Student: What surface does this minibinder cover on its target, a DUF2283 domain-containing protein from Gemmatimonadota?

Tutor: It covers a stretch of beta strands and adjoining loops, where exposed hydrophobic side chains lie among many acidic ones. Nothing here is measured: structures and outcomes alike come from a prediction model.

Student: The target sequence is MTGAPAPVDYRWDEDTDILSAQMGEARAGRSQSVDVEGRDGSWLIIDVADERIRGVEVAVWPTVRKRADLKPPDPVPSARVKVGREEAVSPLSAVEVDLPVLAESDPAERTIHFRLGRGREVRTVRIAREILLDIDTRDRLAGVWLLNVPPFPDAP

The starting binder is SRRDRYKNLSPEERQRLMQEYRSVVRRARRERGPQNYTPEERQRLRDLAEMLWGPDFRDDHRQ

Here is the predicted structure of the unmutated complex.
């Protein structure tokens, strides 16, 4: 059942700095979203359809710290992360609010990592060609990696 | 100065502006999916961002 990881369609909105990273066609009314709202007012939106994560949107950026040594784990196993509607088995809750959010990037801003909540032991899995997730020991979402992020361009 | 005014938003004013920002984004996403803003929505988001984070918010938010 496992195929090659899905490609990621990145889009910047130059006017608002909103970054969208989508796996496949996003359709209005066909997905649920999980809000990750940081204590600093940052806001990430995780799109879920068919019990799977389909995309991530950075609607309000946290402060991003530059780190010359930032690299994702290597190798990273691929996984199909199932997002259930039942809290006991889902790595995501329906709403994630008031979390500490730490964002870091390499100097070129091609790799961006968001840590959701306190630093803790995680395993990292690949859900798309350019999207990795950190999952903690209780199977909750602890981080998001965006890879090969395009430079901030003119809006399409 | 005008710059100093937006830096001094009360917590209540900031919350109201943030609620409106979120409302515009959620509505656009519900109606058209991610990253599909009308020109009116895009302008409103830009106006809100300038009120929340100042006229140079794009430069400040680009890391």
């Amino acid at each position: 059942m496992t195929g090659a990881p899905a490609p990621v369609d990145y889009r910047w909105d130059e006017d608002t700095d909103i970054l969208s990273a989508q796996m496949g066609e996003a359709r209005a009314g066909r997905s649920q979203s999980v809000d990750v709202e940081g204590r600093d007012g940052s806001w990430l939106i995780i799109d879920v359809a068919d019990e799977r994560i389909r995309g991530v949107e950075v609607a309000v950026w946290p402060t991003v710290r530059k780190r010359a040594d930032l690299k994702p784990p290597d190798p990273v196993p691929s996984a199909r992360v199932k997002v259930g509607r039942e809290e006991a088995v889902s790595p995501l809750s329906a709403v994630e609010v008031d979390l500490p959010v730490l964002a870091e990037s390499d100097p070129a801003e091609r790799t961006i990592h968001f840590r959701l909540g306190r630093g803790r032991e995680v395993r990292t899995v690949r859900i798309a060609r350019e999207i990795l997730l950190d999952i903690d020991t209780r199977d909750r979402l602890a981080g998001v990696w965006l890879l090969n992020v395009p430079p901030f361009p003119d809006a399409p | 100065s005008r710059r100093d005014r937006y830096k001094n938003l009360s917590p209540e004013e900031r919350q109201r502006l943030m609620q409106e920002y979120r409302s515009v984004v959620r509505r656009a996403r519900r109606e058209r999916g991610p990253q599909n803003y009308t020109p009116e929505e895009r302008q409103r988001l830009r106006d809100l961002a300038e009120m929340l984070w100042g006229p140079d918010f794009r430069d400040d938010h680009r890391q």

Which parts meet?

Tutor: The binder's second helix crosses target Trp43, Ile45 and Val60. The following loop runs by target Arg11 and Ile18, while the third helix and tail face the target's turn from Asp13 to Asp17. Each step makes substitutions in the template, the best binder so far, and is compared with it.

Student: Step 1 is Y21I, Y37W and R46Y. Binder Tyr21 touches target Val60 and hydrogen-bonds to the Ala59 backbone, Tyr37 lies against Ile18, and Arg46 grazes Asp15. What happens?

Tutor: The modelled interface deteriorates sharply, leaving no reliable placement of the binder. Isoleucine cannot make tyrosine's side-chain hydrogen bond, which may matter, but any of the three could be responsible.

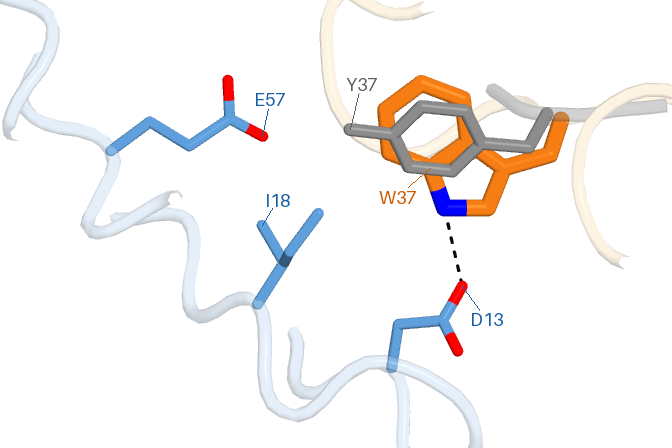
Y37W near target Asp13, Ile18 and Glu57, with the old side chain gray, the new one orange and target residues blue. In every panel, a dashed line is a polar contact in that particular model; some don't hold up in repeat predictions, and the text doesn't count them.

Student: Step 2 brings R29Q, E31M and R62Q. Binder Arg29 rests on target Ile45 and forms salt bridges with Asp47 and Glu57. Glu31 brushes Ala28, and Arg62 contacts Phe152.

Tutor: Predicted affinity is far lower, and the binder's position is again uncertain. Neutral glutamine cannot form salt bridges, so losing Arg29 is a plausible cause.

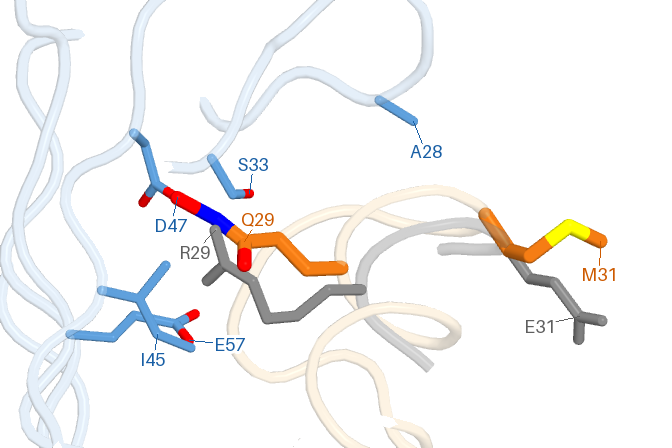
R29Q and E31M near target Ala28, Ile45, Asp47 and Glu57.

Student: What about R32A and R62S in step 3? Binder Arg32 skims target Ala28, and Arg62 lies against Phe152.

Tutor: They are predicted to diminish binding. Ala32 has no lasting contact, and Ser62 only grazes target Glu109. The lost Phe152 contact may contribute, as may removing positive charge beside an acidic surface.

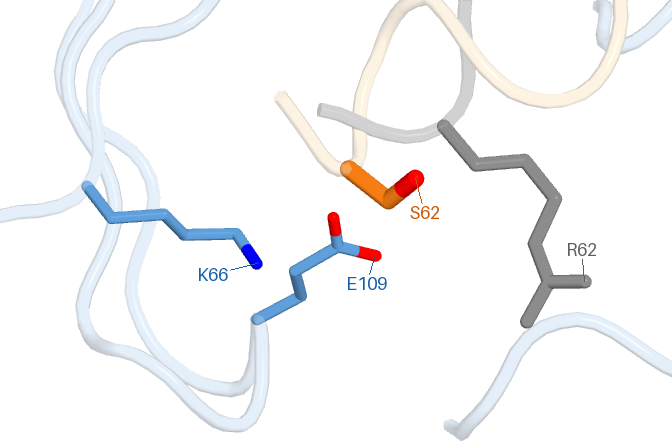
R62S near target Lys66 and Glu109, with the old binder overlaid on the new pose.

Student: Step 4 has R26K, R30V and E31F. Binder Arg26 lies on target Trp43 and pairs with Asp35 and Glu37. Arg30 and Glu31 both brush Ala28, and Arg30 also Gly29.

Tutor: The modelled interface deteriorates. Lys26 retains target Asp35 and Trp43 but loses Glu37, while Val30 and Phe31 offer little contact. Binder Arg42 also sits less closely against target Asp13. Which loss matters is unclear.

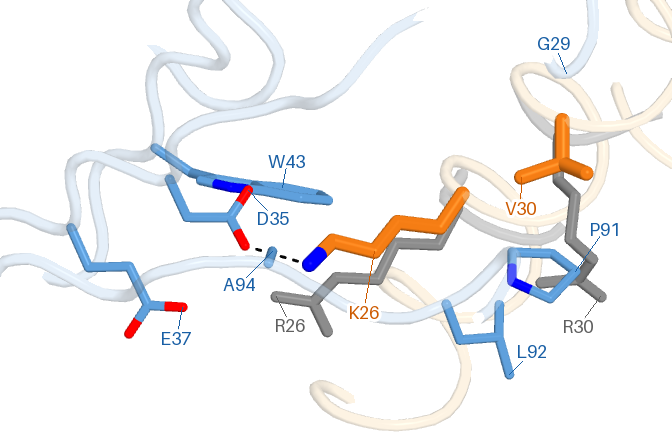
R26K and R30V near target Gly29, Asp35, Glu37 and Trp43.

Student: In step 5 come V25Y, R42Y and L45M. Binder Val25 touches target Trp43, Arg42 contacts Asp15 and salt-bridges Asp13, and Leu45 meets Thr16.

Tutor: Predicted affinity is about the same, so the template stays. Tyr25 spreads over target Ile18, Trp43 and Ile45 and hydrogen-bonds to Glu57. Tyr42 hydrogen-bonds to Asp13 and Asp15, and Met45 keeps Thr16. Losses may offset these gains, since binder Tyr21 gives up its backbone bond and Tyr37 leaves target Ile18.

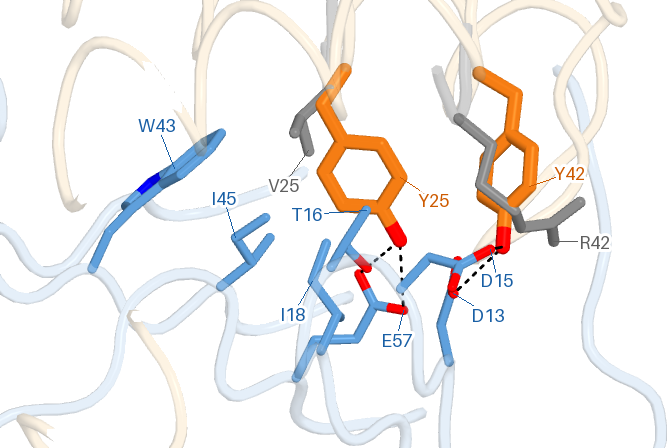
V25Y and R42Y near target Asp13, Asp15, Ile18, Trp43 and Glu57.

Student: And step 6, Y37F with H61R? Binder Tyr37 rests on target Ile18, while His61 lightly touches the target's Asp17 and Trp61.

Tutor: The pair is predicted to be harmless, but no improvement. Phe37 keeps Ile18, suggesting the hydroxyl is dispensable in this template. Arg61 pairs with target Asp17 and leans on target Trp61 without evident benefit.

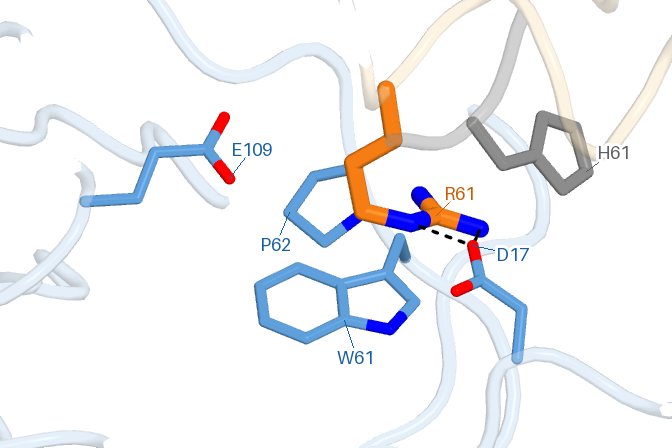
H61R near target Asp17, Trp61, Pro62 and Glu109.

Student: Step 7 combines R29Y, R42N and R58E. Binder Arg29 pairs with target Asp47 and Glu57, and Arg42 with Asp13. Arg58 contacts Asp17 and hydrogen-bonds to the Glu14 backbone.

Tutor: This is predicted to be very harmful, and no dependable pose emerges. Three positive charges vanish and a negative one appears by the target's acidic turn, so poor charge matching is a likely reason.

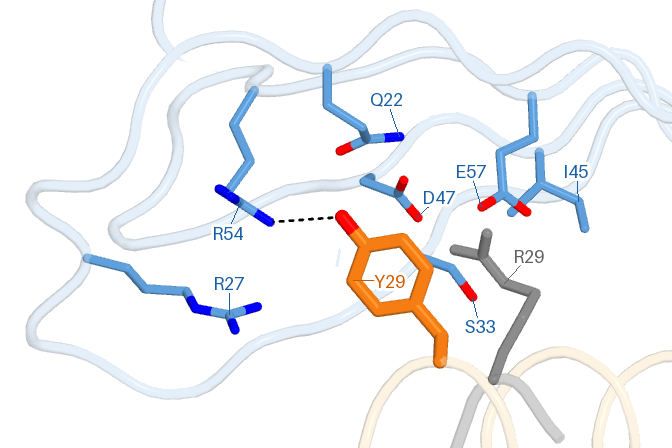
R29Y near target Ser33, Ile45, Asp47 and Glu57.

Student: Step 8 is R46K and R58K. Binder Arg46 just reaches target Asp15, and Arg58 holds the Glu14 backbone and touches Asp17.

Tutor: The modelled interface improves, and this becomes the template. Lys58 preserves those contacts, and Lys46 grazes target Asp15 and Thr16. Hydrogen bonds appear elsewhere, from binder Tyr37 and the Gln35 backbone to target Glu57, and from binder His61 to target Asp17. Perhaps the lysines let the binder settle differently while retaining its charge.

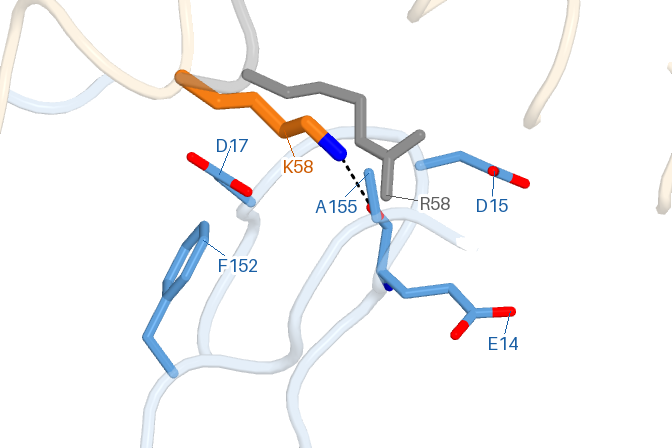
R58K near target Glu14, Asp15, Asp17 and Phe152.

Student: How does step 9 fare, with R32K, R42N and F57L? Binder Arg32 skims target Ala28, Arg42 meets Asp13 and Asp15, and Phe57 lies on Thr16.

Tutor: Predicted affinity is lower. Lys32 finds no regular partner, Asn42 trades the salt bridge for a hydrogen bond, and Leu57 shifts to target Asp17. The new bonds to target Glu57 disappear, as does binder Lys58's bond to target Glu14. An aromatic ring at binder position 57 may help seat this region.

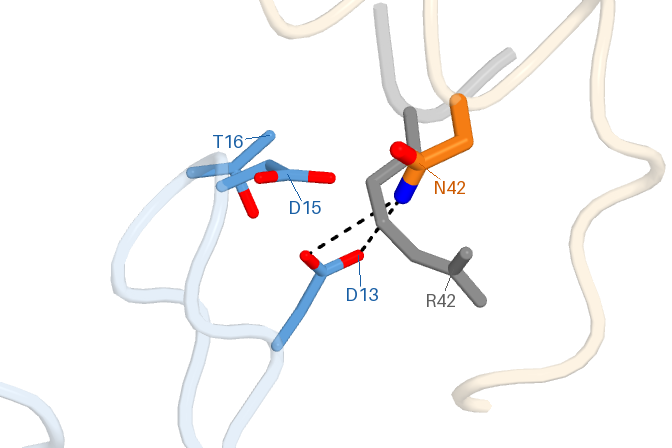
R42N near target Asp13, Asp15 and Thr16.

Student: Step 10 makes R22K, Q35N and H61W. Binder Arg22 touches target Trp43 and pairs with Glu37. Gln35 bonds to the backbones of Arg11 and Ile18. His61 meets the target's Asp17, Trp61, Val64 and Phe152.

Tutor: Together they are predicted to boost binding, and all three are carried forward. Lys22 preserves its contacts. Asn35 keeps those backbone bonds and adds a hydrogen bond to target Ser20. Binder Trp61 nestles among the target's Trp12, Trp61, Val64 and Phe152, and binder Gln63 now bonds with target Val64 through their backbones. The larger ring probably buries more hydrophobic surface, though the credit is shared.

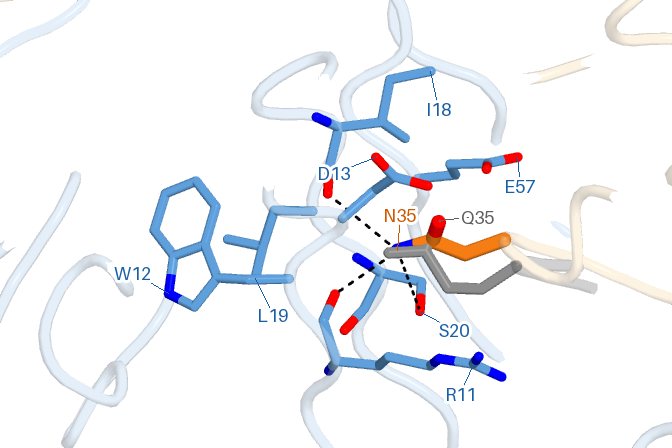
Q35N near target Arg11, Ile18, Ser20 and Glu57.

Student: Step 11 tries R26M, Y37R and D60V. Binder Arg26 contacts target Asp35 and Trp43, Tyr37 contacts Ile18 and Glu57, and Asp60 has no consistent partner.

Tutor: The modelled interface holds level, so the template stands. Met26 keeps only Trp43, and Val60 brushes target Thr63. Arg37 stays on Ile18 and pairs with target Asp13 and Glu57, possibly compensating for the salt bridges lost at binder positions 26 and 42.

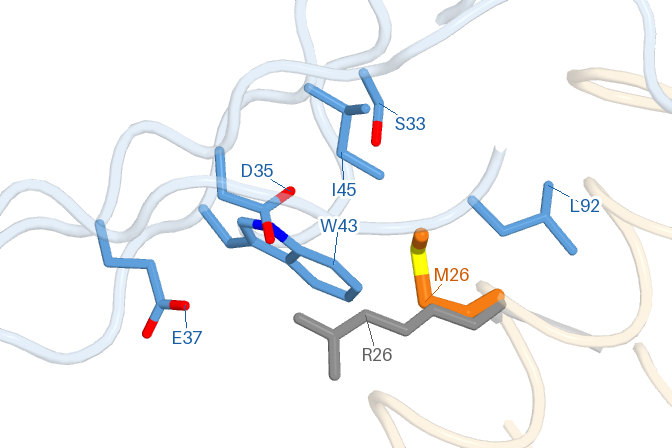
R26M near target Asp35, Glu37, Trp43 and Ile45.

Student: What of R14N, N36L and Q63W in step 12? Binder Arg14 makes no lasting contact, Asn36 grazes target Arg11, and Gln63 meets Thr63 and the Val64 backbone.

Tutor: Predicted affinity hardly changes. Asn14 stays clear, Leu36 leans on target Arg11, and Trp63 reaches a patch including target Pro107, Ile112, Val149 and Phe152. However, binder Trp61 loses target Trp12 and its bond to Asp17, so the two tryptophans may compete for a good fit.

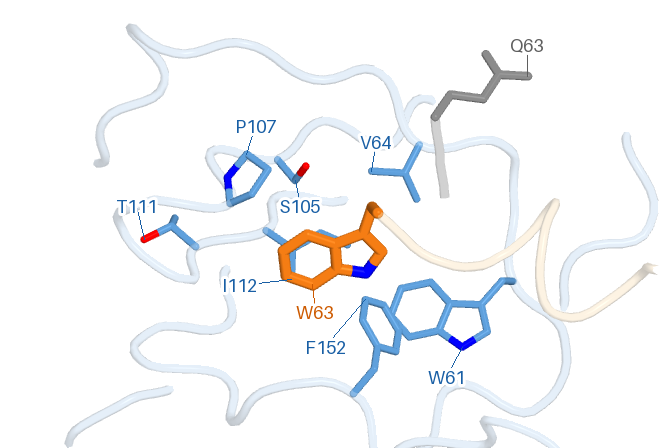
Q63W near target Trp61, Val64, Pro107, Ile112 and Phe152, with the old binder overlaid on the new pose.

Student: Step 13 is P34D, K58A and Q63I. Binder Pro34 sits against target Gln22, Lys58 contacts Glu14 and Asp17, and Gln63 contacts Thr63 and Val64.

Tutor: These are predicted to diminish binding greatly. Asp34 hydrogen-bonds to target Gln22 but sits near Asp47 and Glu57, which probably repel it. Ala58 loses the Glu14 bond, Ile63 moves to target Ile112 and Val149, and binder Trp61 loses its hydrogen bonds to target Asp17 and Val64.

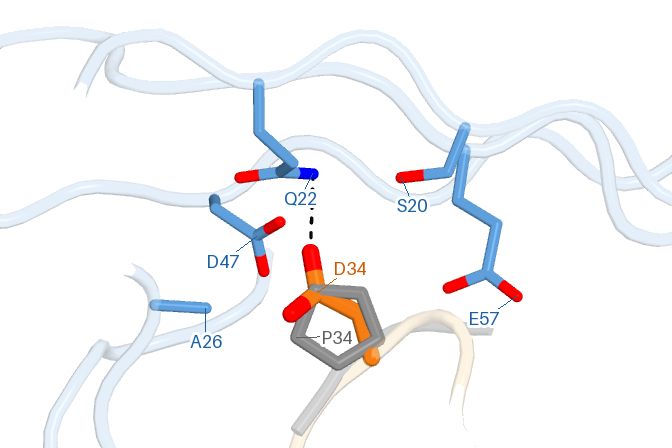
P34D near target Gln22, Asp47 and Glu57.

Student: Step 14 has M18H, K22H and W61M. Binder Met18 brushes target Gly41 and Val60, Lys22 meets Glu37 and Trp43, and Trp61 occupies the aromatic cluster.

Tutor: The modelled interface deteriorates. His18 makes no sustained contact, His22 loses the salt bridge, and Met61 keeps only target Trp61. Binder Gln63 also lets go. Methionine seems a poor stand-in for the broad ring, although the lost charge may count too.

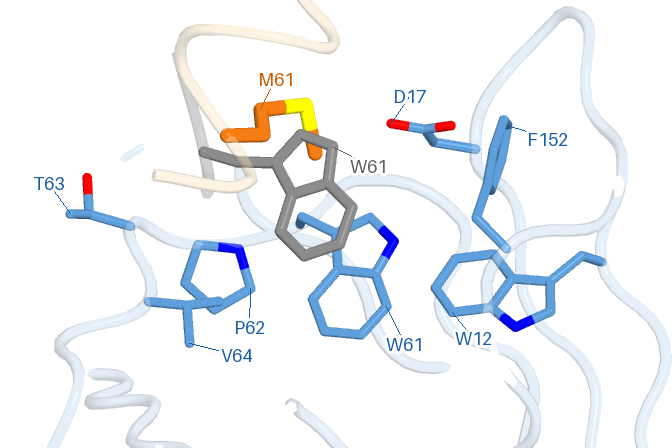
W61M near target Trp12, Asp17, Trp61, Val64 and Phe152.

Student: And R26W, L45P and F57I in step 15? Binder Arg26 contacts target Asp35 and Trp43, while Leu45 and Phe57 both touch Thr16.

Tutor: Predicted affinity is much lower. Trp26 covers target Ser33, Trp43 and Ile45 without a salt bridge, Pro45 scarcely reaches Thr16, and Ile57 moves to Asp17. Proline lacks the amide hydrogen a helix needs and may distort the third helix. Binder Tyr21, Asn35 and Tyr37 also lose interactions.

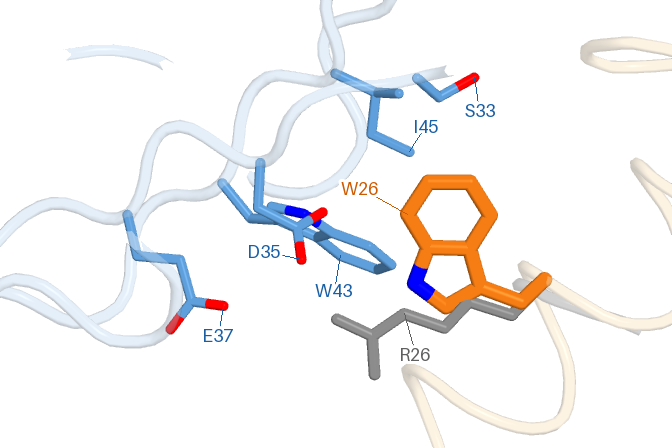
R26W near target Ser33, Asp35, Trp43 and Ile45.

Student: Step 16 pairs R32L with K46I. Binder Arg32 only skims target Ala28, and Lys46 skims Asp15 and Thr16.

Tutor: They are predicted to be harmful. Leu32 still grazes Ala28, Ile46 rests on Asp15, and binder Arg3 and Tyr6 gain target Asp40, while binder Asn35 loses bonds to target Ser20 and Glu57. The substituted residues' contacts explain little, though overall positive charge may matter.

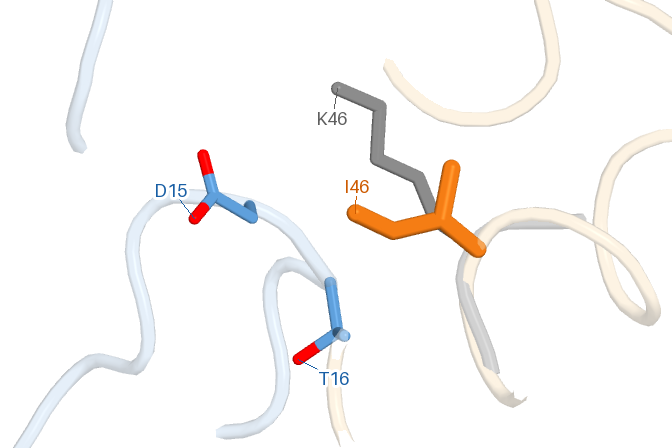
K46I near target Asp15 and Thr16.

Student: Step 17 brings R29M, G33L and P34S. Binder Arg29 spans target Ile45, Asp47 and Glu57, Gly33 brushes Ala28, and Pro34 meets Gln22.

Tutor: The modelled interface deteriorates severely. Met29 touches the same residues but forms no salt bridges. Leu33 finds no stable contact, and Ser34's backbone bonds to target Arg11 while binder Asn35 loses bonds to target Arg11 and Glu57. Both the missing charge and a loop reshaped without glycine and proline could contribute.

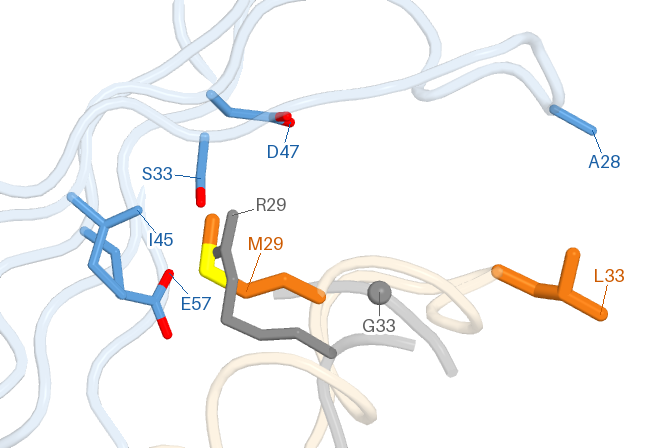
R29M and G33L near target Ala28, Ile45, Asp47 and Glu57.

Student: Step 18 is R42M, K58R and D60H. Binder Arg42 pairs with target Asp13 and Asp15, Lys58 meets Glu14 and Asp17, and Asp60 lacks a regular partner.

Tutor: Predicted affinity is essentially unchanged, and the template remains. Met42 merely touches Asp13, and His60 grazes target Thr63. Arg58 adds salt bridges with target Asp17 and Asp154, perhaps balancing those lost at binder position 42.

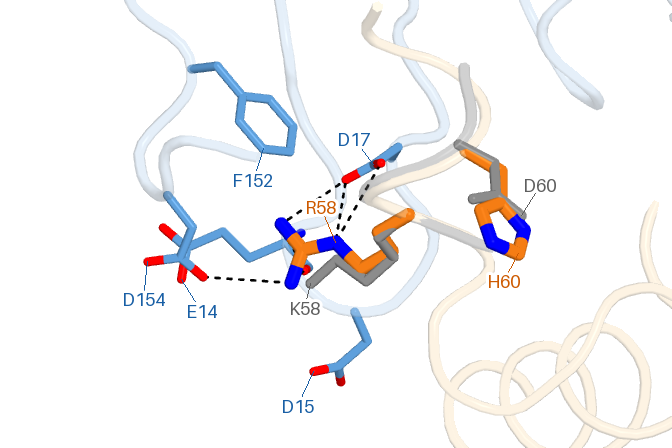
K58R and D60H near target Glu14, Asp17 and Asp154.

Student: Step 19 makes N36R, F57W and D59G. Binder Asn36 brushes target Arg11, Phe57 rests on Thr16, and Asp59 has no persistent contact.

Tutor: This set is predicted to be helpful and becomes the template. Trp57 keeps Thr16, and Gly59's backbone hydrogen-bonds to target Asp17. Removing an acid near the acidic turn, with added backbone freedom, may help. Arg36 lies near the like-charged target Arg11, so not every substitution need be beneficial.

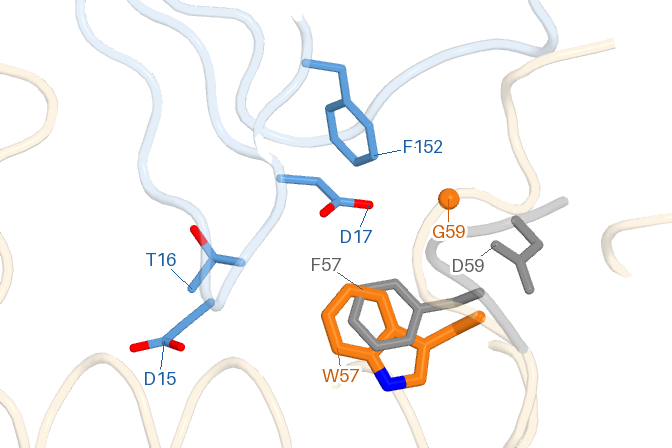
F57W and D59G near target Asp15, Thr16, Asp17 and Phe152.

Student: Which design is best overall?

Tutor: That one, which combines steps 8, 10 and 19. Its modelled interface is confident and far better than the starting one. Its sequence is SRRDRYKNLSPEERQRLMQEYKSVVRRARRERGPNRYTPEERQRLKDLAEMLWGPDWKGDWRQ

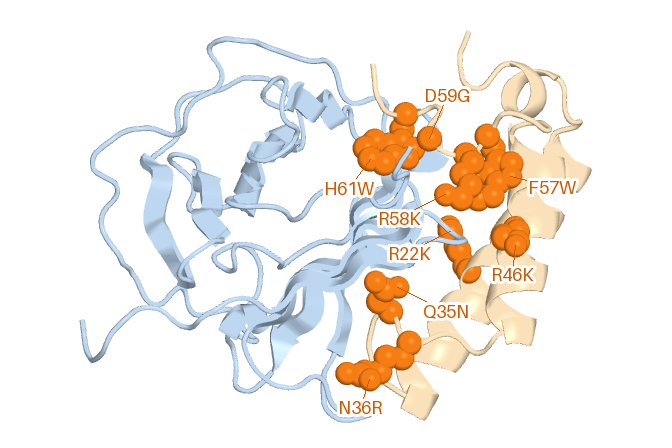
The final complex, with the target pale blue, the binder pale orange and side chains that differ from the start as orange spheres.

Student: So what does this target want from a binder?

Tutor: The predictions favor positive side chains facing its acids, with rings on its hydrophobic patches, though no substitution is tested alone. On the binder's second helix, Lys22 and Arg26 pair with target Glu37 and Asp35 and join Val25 over Trp43. Arg29 meets target Asp47 and Glu57, and every design replacing it fares far worse. Binder Tyr21 and Trp53 cover target Val60.

In the binder's central loop, the predictions favor Pro34, Asn35 for hydrogen bonds to the target's strands, and tyrosine, phenylalanine or arginine at 37 against target Ile18. The tail does best with an aromatic at 57, a basic residue at 58, glycine at 59 and tryptophan at 61 in the aromatic cluster. Binder positions 26 and 42 can lose their charge when other contacts appear to compensate.

The predictions argue against acids at binder positions 34 and 58, proline within the third helix, and stripping peripheral positive charges such as Arg32, Lys46 and Arg62. Extra contacts bring little predicted gain when they displace existing ones.